A cysteine, known in this enzyme family for helping to hold the catalytic metal, marks the site addressed on peptide deformylase from Streptosporangiales. The binder is a 63-residue minibinder that meets this target with two helices and its terminal loops. All structures and binding effects described here are computed predictions rather than measurements.

Target sequence: MREIRVIGDPVLRTPAEPVTEFDRELRRLIDEMFQAMYAVDGVGLAGPQIGVPRRLFVYDISGRKGHVVNPVLTVDDPEETIDQEGCLSVPDRDTRKPIYAAVARASGVTIEGLDRLQRPVRVKARGSLARCFQHETEHLDGKLYVDRLPRSEARKIMLKA

Starting binder: MPIDPDLYSAEERRRLRFIATGLRDALDEVRQLQRAGLDTPEIKELKAEVQAGLAILINFIPY

Each round makes one or more replacements in the reference, the best binder so far, and is judged against it.

## Round 1: Asp4 to Lys

Introducing Asp4 to Lys into the binder sharply lowers its predicted affinity. Asp4, in the N-terminal loop, forms a salt bridge with target Lys97. The variant cannot be placed reliably on the target, plausibly because attraction gives way to repulsion between lysines. Asp4 stays.

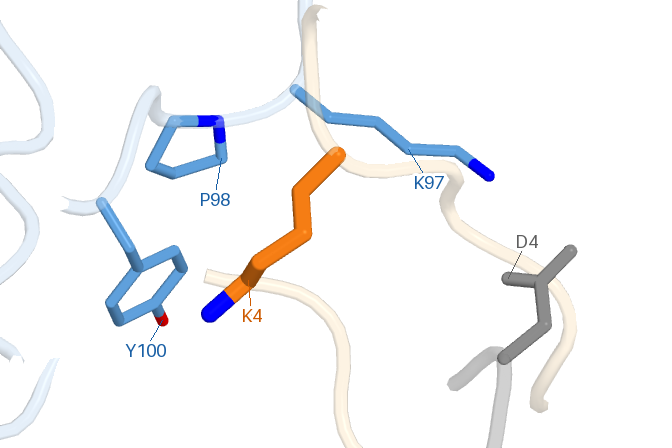
Asp4 to Lys, overlaid on the reference pose near target Lys97, with the old side chain gray, the new one orange and target residues blue. In every panel, a dashed line is a polar contact in that particular model; the text follows the consensus of the predictions, so the two can differ.

## Round 2: Ile61 to Met

Once Ile61 to Met is introduced, the binder is predicted to bind about as tightly as before. In the C-terminal loop, binder Ile61 rests against target Val43 and makes a backbone hydrogen bond to target Tyr100. Met keeps only the hydrogen bond, suggesting that this packing is dispensable. The reference is unchanged.

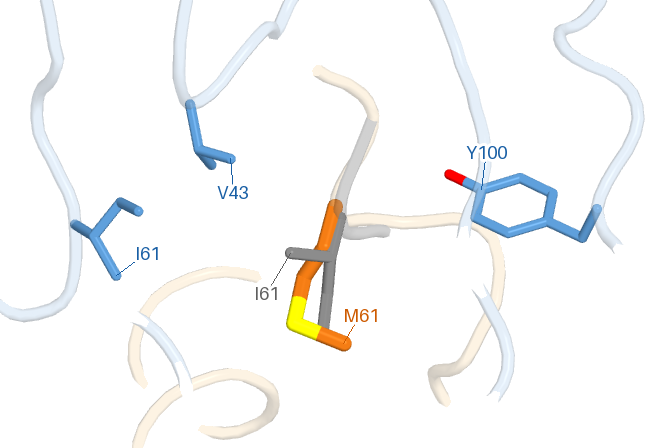
Binder Ile61 to Met, with target Val43, Ile61 and Tyr100.

## Round 3: Thr21 to Ser and Tyr63 to Leu

Predicted affinity after Thr21 to Ser and Tyr63 to Leu is essentially unchanged. In helix 1, Ser21 gives up packing against target Ile61 and Ser128 but adds a hydrogen bond to the backbone of target Ser62. At the C-terminus, Leu63 reproduces the tyrosine's packing against target Val43, Glu85, Arg131, Cys132 and His135, and its backbone hydrogen bonds with Gly86 and Leu88. This pocket apparently does not require an aromatic ring. Neither replacement is kept.

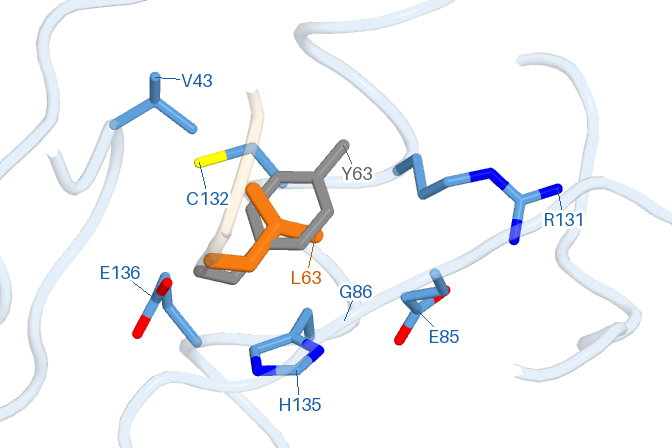
Tyr63 to Leu, among target Val43, Glu85, Arg131, Cys132 and His135.

## Round 4: Arg13 to His

The binder is altered by Arg13 to His, and its modelled grip is greatly loosened. Arg13, in helix 1, lies against target Asp41 and forms a salt bridge with it. Histidine, shorter and mostly uncharged, probably cannot sustain that pairing, and no dependable bound arrangement emerges. Arg13 is retained.

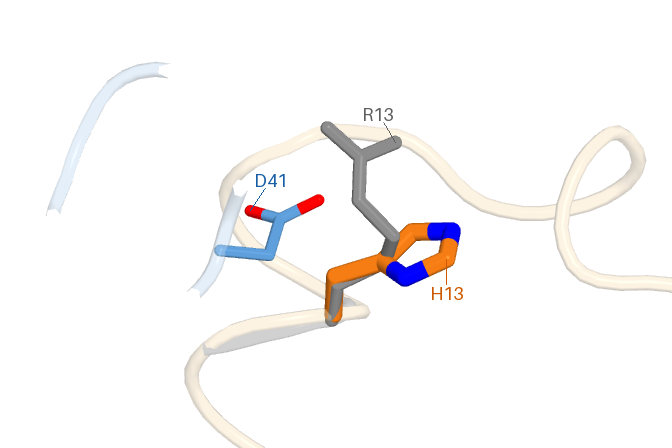
Arg13 to His, overlaid on the reference pose beside target Asp41.

## Round 5: Arg17 to Asn

Computed binding by the Arg17 to Asn variant trails far behind the reference. One helical turn from Arg13, binder Arg17 also pairs with target Asp41, hydrogen bonds to its backbone and packs against both it and Val43. The short, neutral Asn only grazes these residues, and binder Thr21 loses its packing against target Ser62. Arg17 stays.

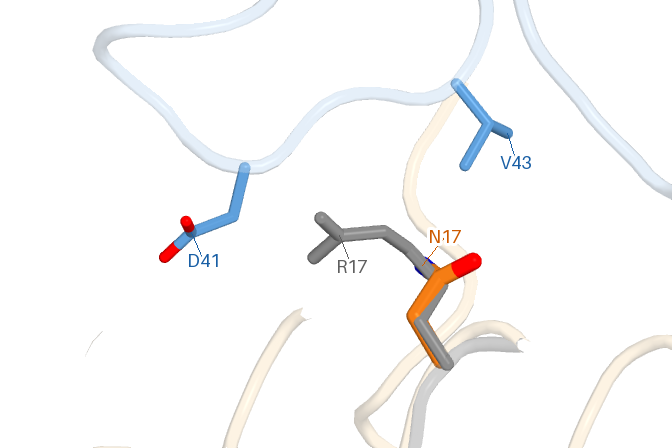
Arg17 to Asn, with target Asp41 and Val43.

## Round 6: Phe60 to Thr

Introducing Phe60 to Thr lowers the binder's predicted affinity. Phe60, in helix 2, only brushes target Asp41 and Tyr100, and Thr only brushes Tyr100, so the contacts do not explain the loss. The ring may support the binder's own fold, and it is retained.

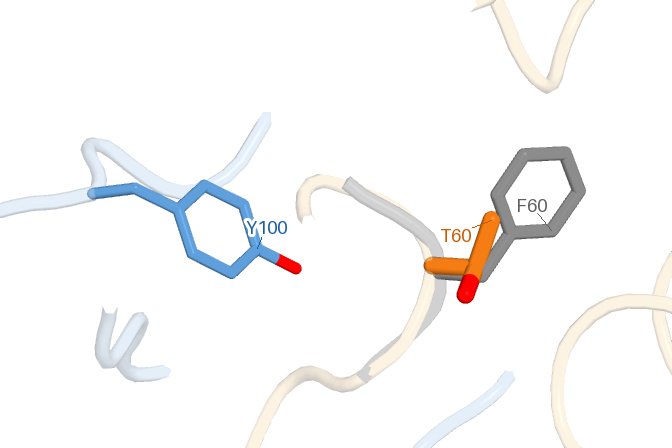
Phe60 to Thr, near target Tyr100.

## Round 7: Thr21 to Val and Asp28 to Ser

Once Thr21 to Val and Asp28 to Ser are introduced into helix 1, the design becomes a tighter binder in the prediction. Val21 keeps the packing against target Ile61 and the backbone hydrogen bond to Ser128, but no longer packs against Ser62 or Ser128. Ser28 gives up a salt bridge with target Arg126 and most contact with it and Gly127. Meanwhile, target Tyr100 gains packing from binder Ile58 and loses its hydrogen bond with binder Ile61. These mixed changes do not clearly explain the gain or assign it to either replacement. Both enter the reference.

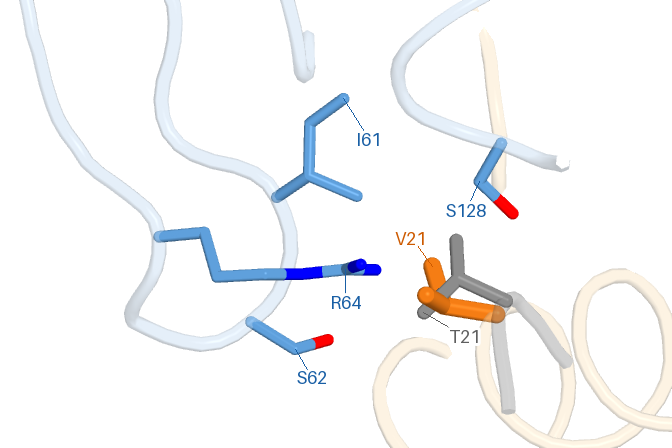
Thr21 to Val, with target Ile61, Ser62, Arg64 and Ser128.

## Round 8: Gln32 to Trp and Tyr63 to Thr

Predicted affinity after Gln32 to Trp and Tyr63 to Thr is greatly reduced. In helix 1, Gln32 packs against and hydrogen bonds to target Arg126, whereas Trp merely skims target Glu79. Thr63 leaves the tyrosine's pocket, loses its backbone hydrogen bonds and lies instead against target Gly86, Cys87, Leu88 and Pro98. Contacts also shift along helix 1. Threonine may be too small and polar for a pocket that accepts leucine, although either replacement could be responsible. Both are dropped.

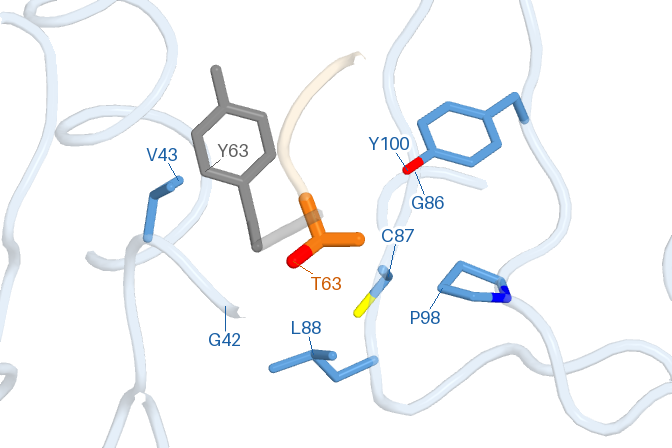
Tyr63 to Thr, with target Val43, Gly86, Cys87, Leu88 and Pro98.

## Round 9: Arg24 to Met

The binder is altered by Arg24 to Met, which tightens its modelled grip. Arg24, in helix 1, hydrogen bonds to the backbone of target Gln84 and touches Ser128, but sits close to the target's positive Arg131. Met keeps only the Ser128 packing, and binder Val21 loses its hydrogen bond to that serine. Relief of charge repulsion probably outweighs the lost bonds. Met24 is carried forward.

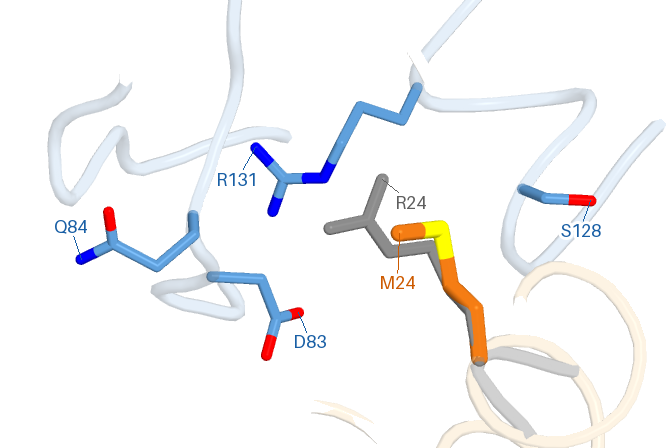
Arg24 to Met, with target Asp83, Gln84, Ser128 and Arg131.

## Round 10: Asp4 to Met and Pro62 to Thr

Computed binding by the variant with Asp4 to Met and Pro62 to Thr falls far short of the reference. Met4 cannot form the salt bridge with target Lys97. Pro62, in the binder's C-terminal loop, fits against target Asp41, Gly42, Leu88 and Pro98 and shares a backbone hydrogen bond with Val43. The variant has no reliable placement, and the two effects cannot be separated. Neither replacement is adopted.

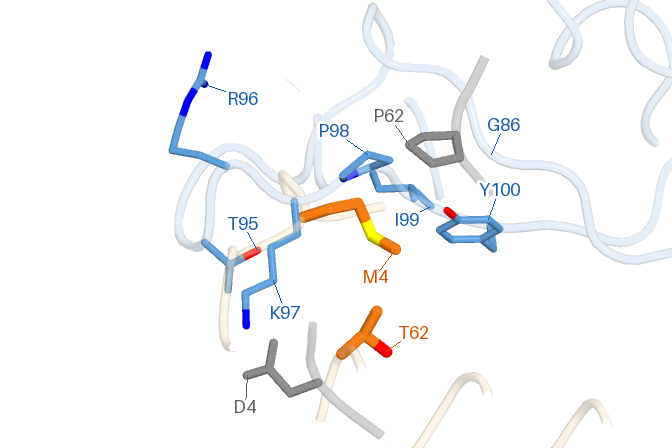
Pro62 to Thr and Asp4 to Met, overlaid on the reference pose with target Gly86, Lys97, Pro98 and Tyr100.

## Round 11: Leu7 to Lys

Introducing Leu7 to Lys keeps predicted affinity about level. Neither side chain makes lasting contact with the target from this loop position, which probably explains the tolerance. The reference keeps Leu7.

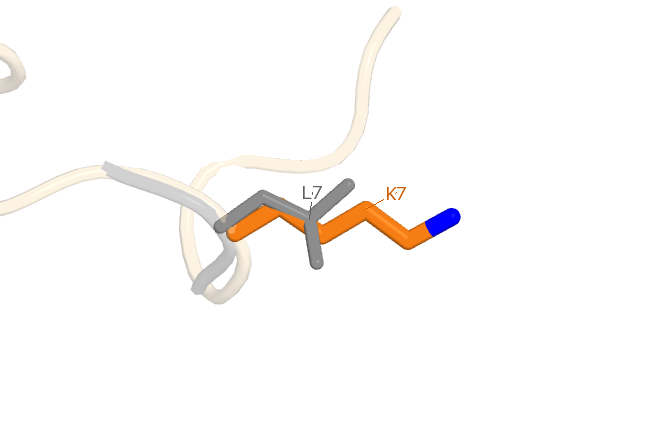
Leu7 to Lys, with no target residue near enough to draw.

## Round 12: Val21 to Thr

Once Val21 to Thr is introduced, expected binding is neither appreciably tighter nor weaker. Both residues pack against target Ile61 and Ser62 in this background. Thr adds hydrogen bonds to Ser62, while binder Arg17 loses its bond to the backbone of target Asp41. This neutral reversal hints that Ser28 contributes to the gain in round 7, though position 24 now differs. Val21 stays.

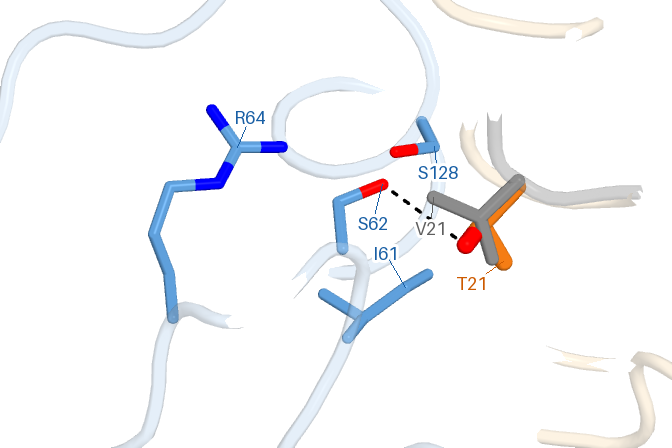
Val21 to Thr, with target Ile61, Ser62, Arg64 and Ser128.

## Round 13: Arg13 to His and Asp25 to Gln

Predicted affinity after Arg13 to His and Asp25 to Gln is severely reduced. Arg13 pairs with target Asp41, while Asp25, also in helix 1, pairs with target Arg64 and hydrogen bonds to Ser128. With both charges removed, no trustworthy complex emerges. His13 alone causes a large predicted loss in round 4, so the effect of Gln25 remains unknown. The reference stands.

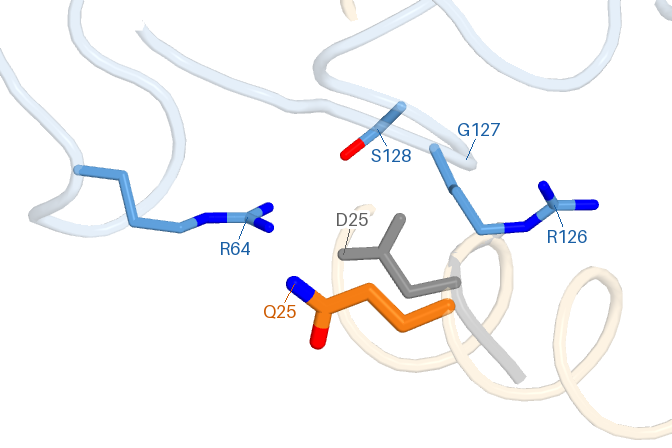
Asp25 to Gln, overlaid on the reference pose with target Arg64, Arg126, Gly127 and Ser128.

## Round 14: Arg17 to Glu

The binder is altered by Arg17 to Glu, leaving its modelled grip much looser. A negative charge replaces the salt-bridge partner of target Asp41, and the variant cannot be positioned with confidence. Since neutral Asn also fares poorly, losing arginine's charge and reach is the likely cause, perhaps compounded by repulsion. Arg17 is kept.

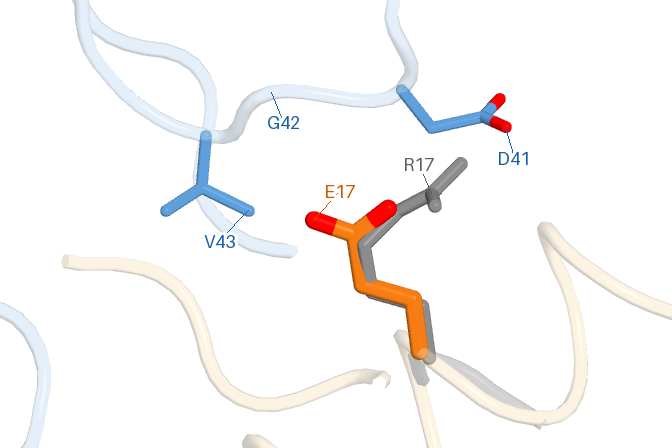
Arg17 to Glu, overlaid on the reference pose with target Asp41, Gly42 and Val43.

## Round 15: Met24 to Glu

Computed binding by the Met24 to Glu variant lags far behind the reference. Glu keeps the packing against target Ser128 and gains a salt bridge with Arg131, but approaches the target's negative Asp83. Binder Arg17 also loses its hydrogen bond to the backbone of target Asp41, and binder Val21 its packing against target Ser62. Either charge at position 24 thus meets a like charge, which may explain why neutral Met fares best. Met24 remains.

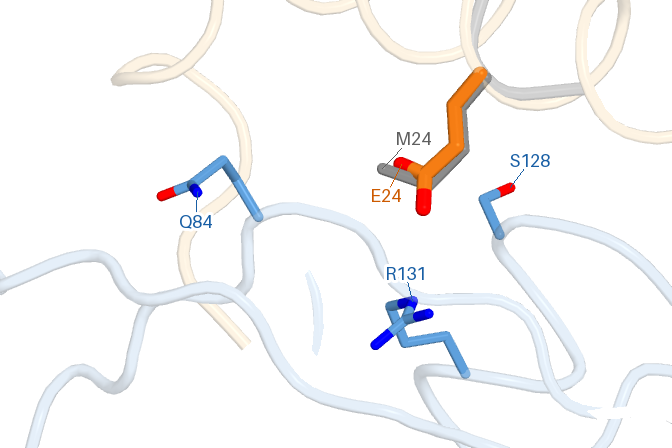
Met24 to Glu, with target Gln84, Ser128 and Arg131.

## Round 16: Pro62 to Val

Introducing Pro62 to Val raises the binder's predicted affinity. Val preserves the backbone hydrogen bond with target Val43 and the packing against Leu88 and Pro98, while trading contact with Asp41 and Gly42 for Cys87, the site's metal-binding cysteine. A better hydrophobic fit may outweigh losses elsewhere: binder Asp6 and Ile61 stop packing against target Lys97 and Val43, respectively, and binder Arg17 loses its bond to the backbone of target Asp41. Val62 is adopted.

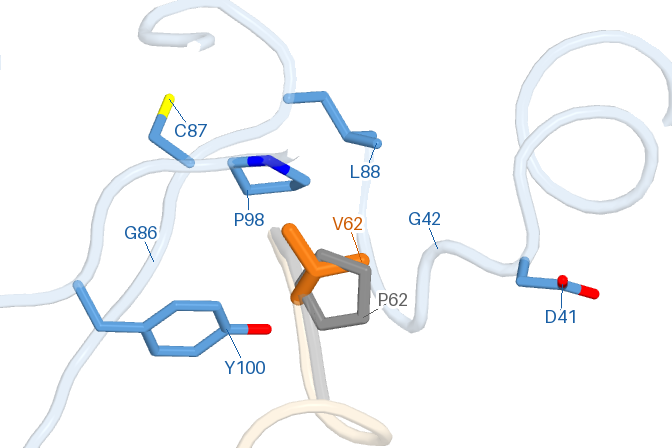
Pro62 to Val, with target Asp41, Gly42, Cys87, Leu88 and Pro98.

## The final design and the target's preferences

The best design combines Thr21 to Val, Arg24 to Met, Asp28 to Ser and Pro62 to Val. It is predicted to bind far better than the starting binder, with a confidently modelled interface.

Final binder: MPIDPDLYSAEERRRLRFIAVGLMDALSEVRQLQRAGLDTPEIKELKAEVQAGLAILINFIVY

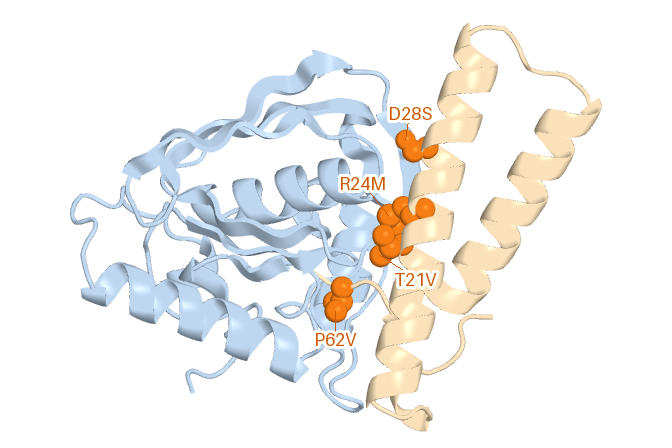
The final complex, with the target pale blue, the binder pale orange and side chains that differ from the start as orange spheres.

The predictions favor arginines at binder positions 13 and 17, paired with target Asp41, and an acidic residue at position 4, facing target Lys97. At the C-terminus, they favor valine at 62 and a bulky pocket filler at 63, tyrosine or apparently leucine, with backbone hydrogen bonds to target Val43, Gly86 and Leu88 intact.

Along helix 1, they favor neutral methionine at 24 and accept valine or threonine at 21 alongside serine at 28. Binder Phe60 is worth keeping despite its scant target contact. Binder Asp25 and Gln32 make polar contacts that seem prudent to preserve, though neither is tested alone. The predictions argue against replacing the arginines, reversing the charge at 4, placing either charge at 24 and, less certainly, putting a small polar residue at 63.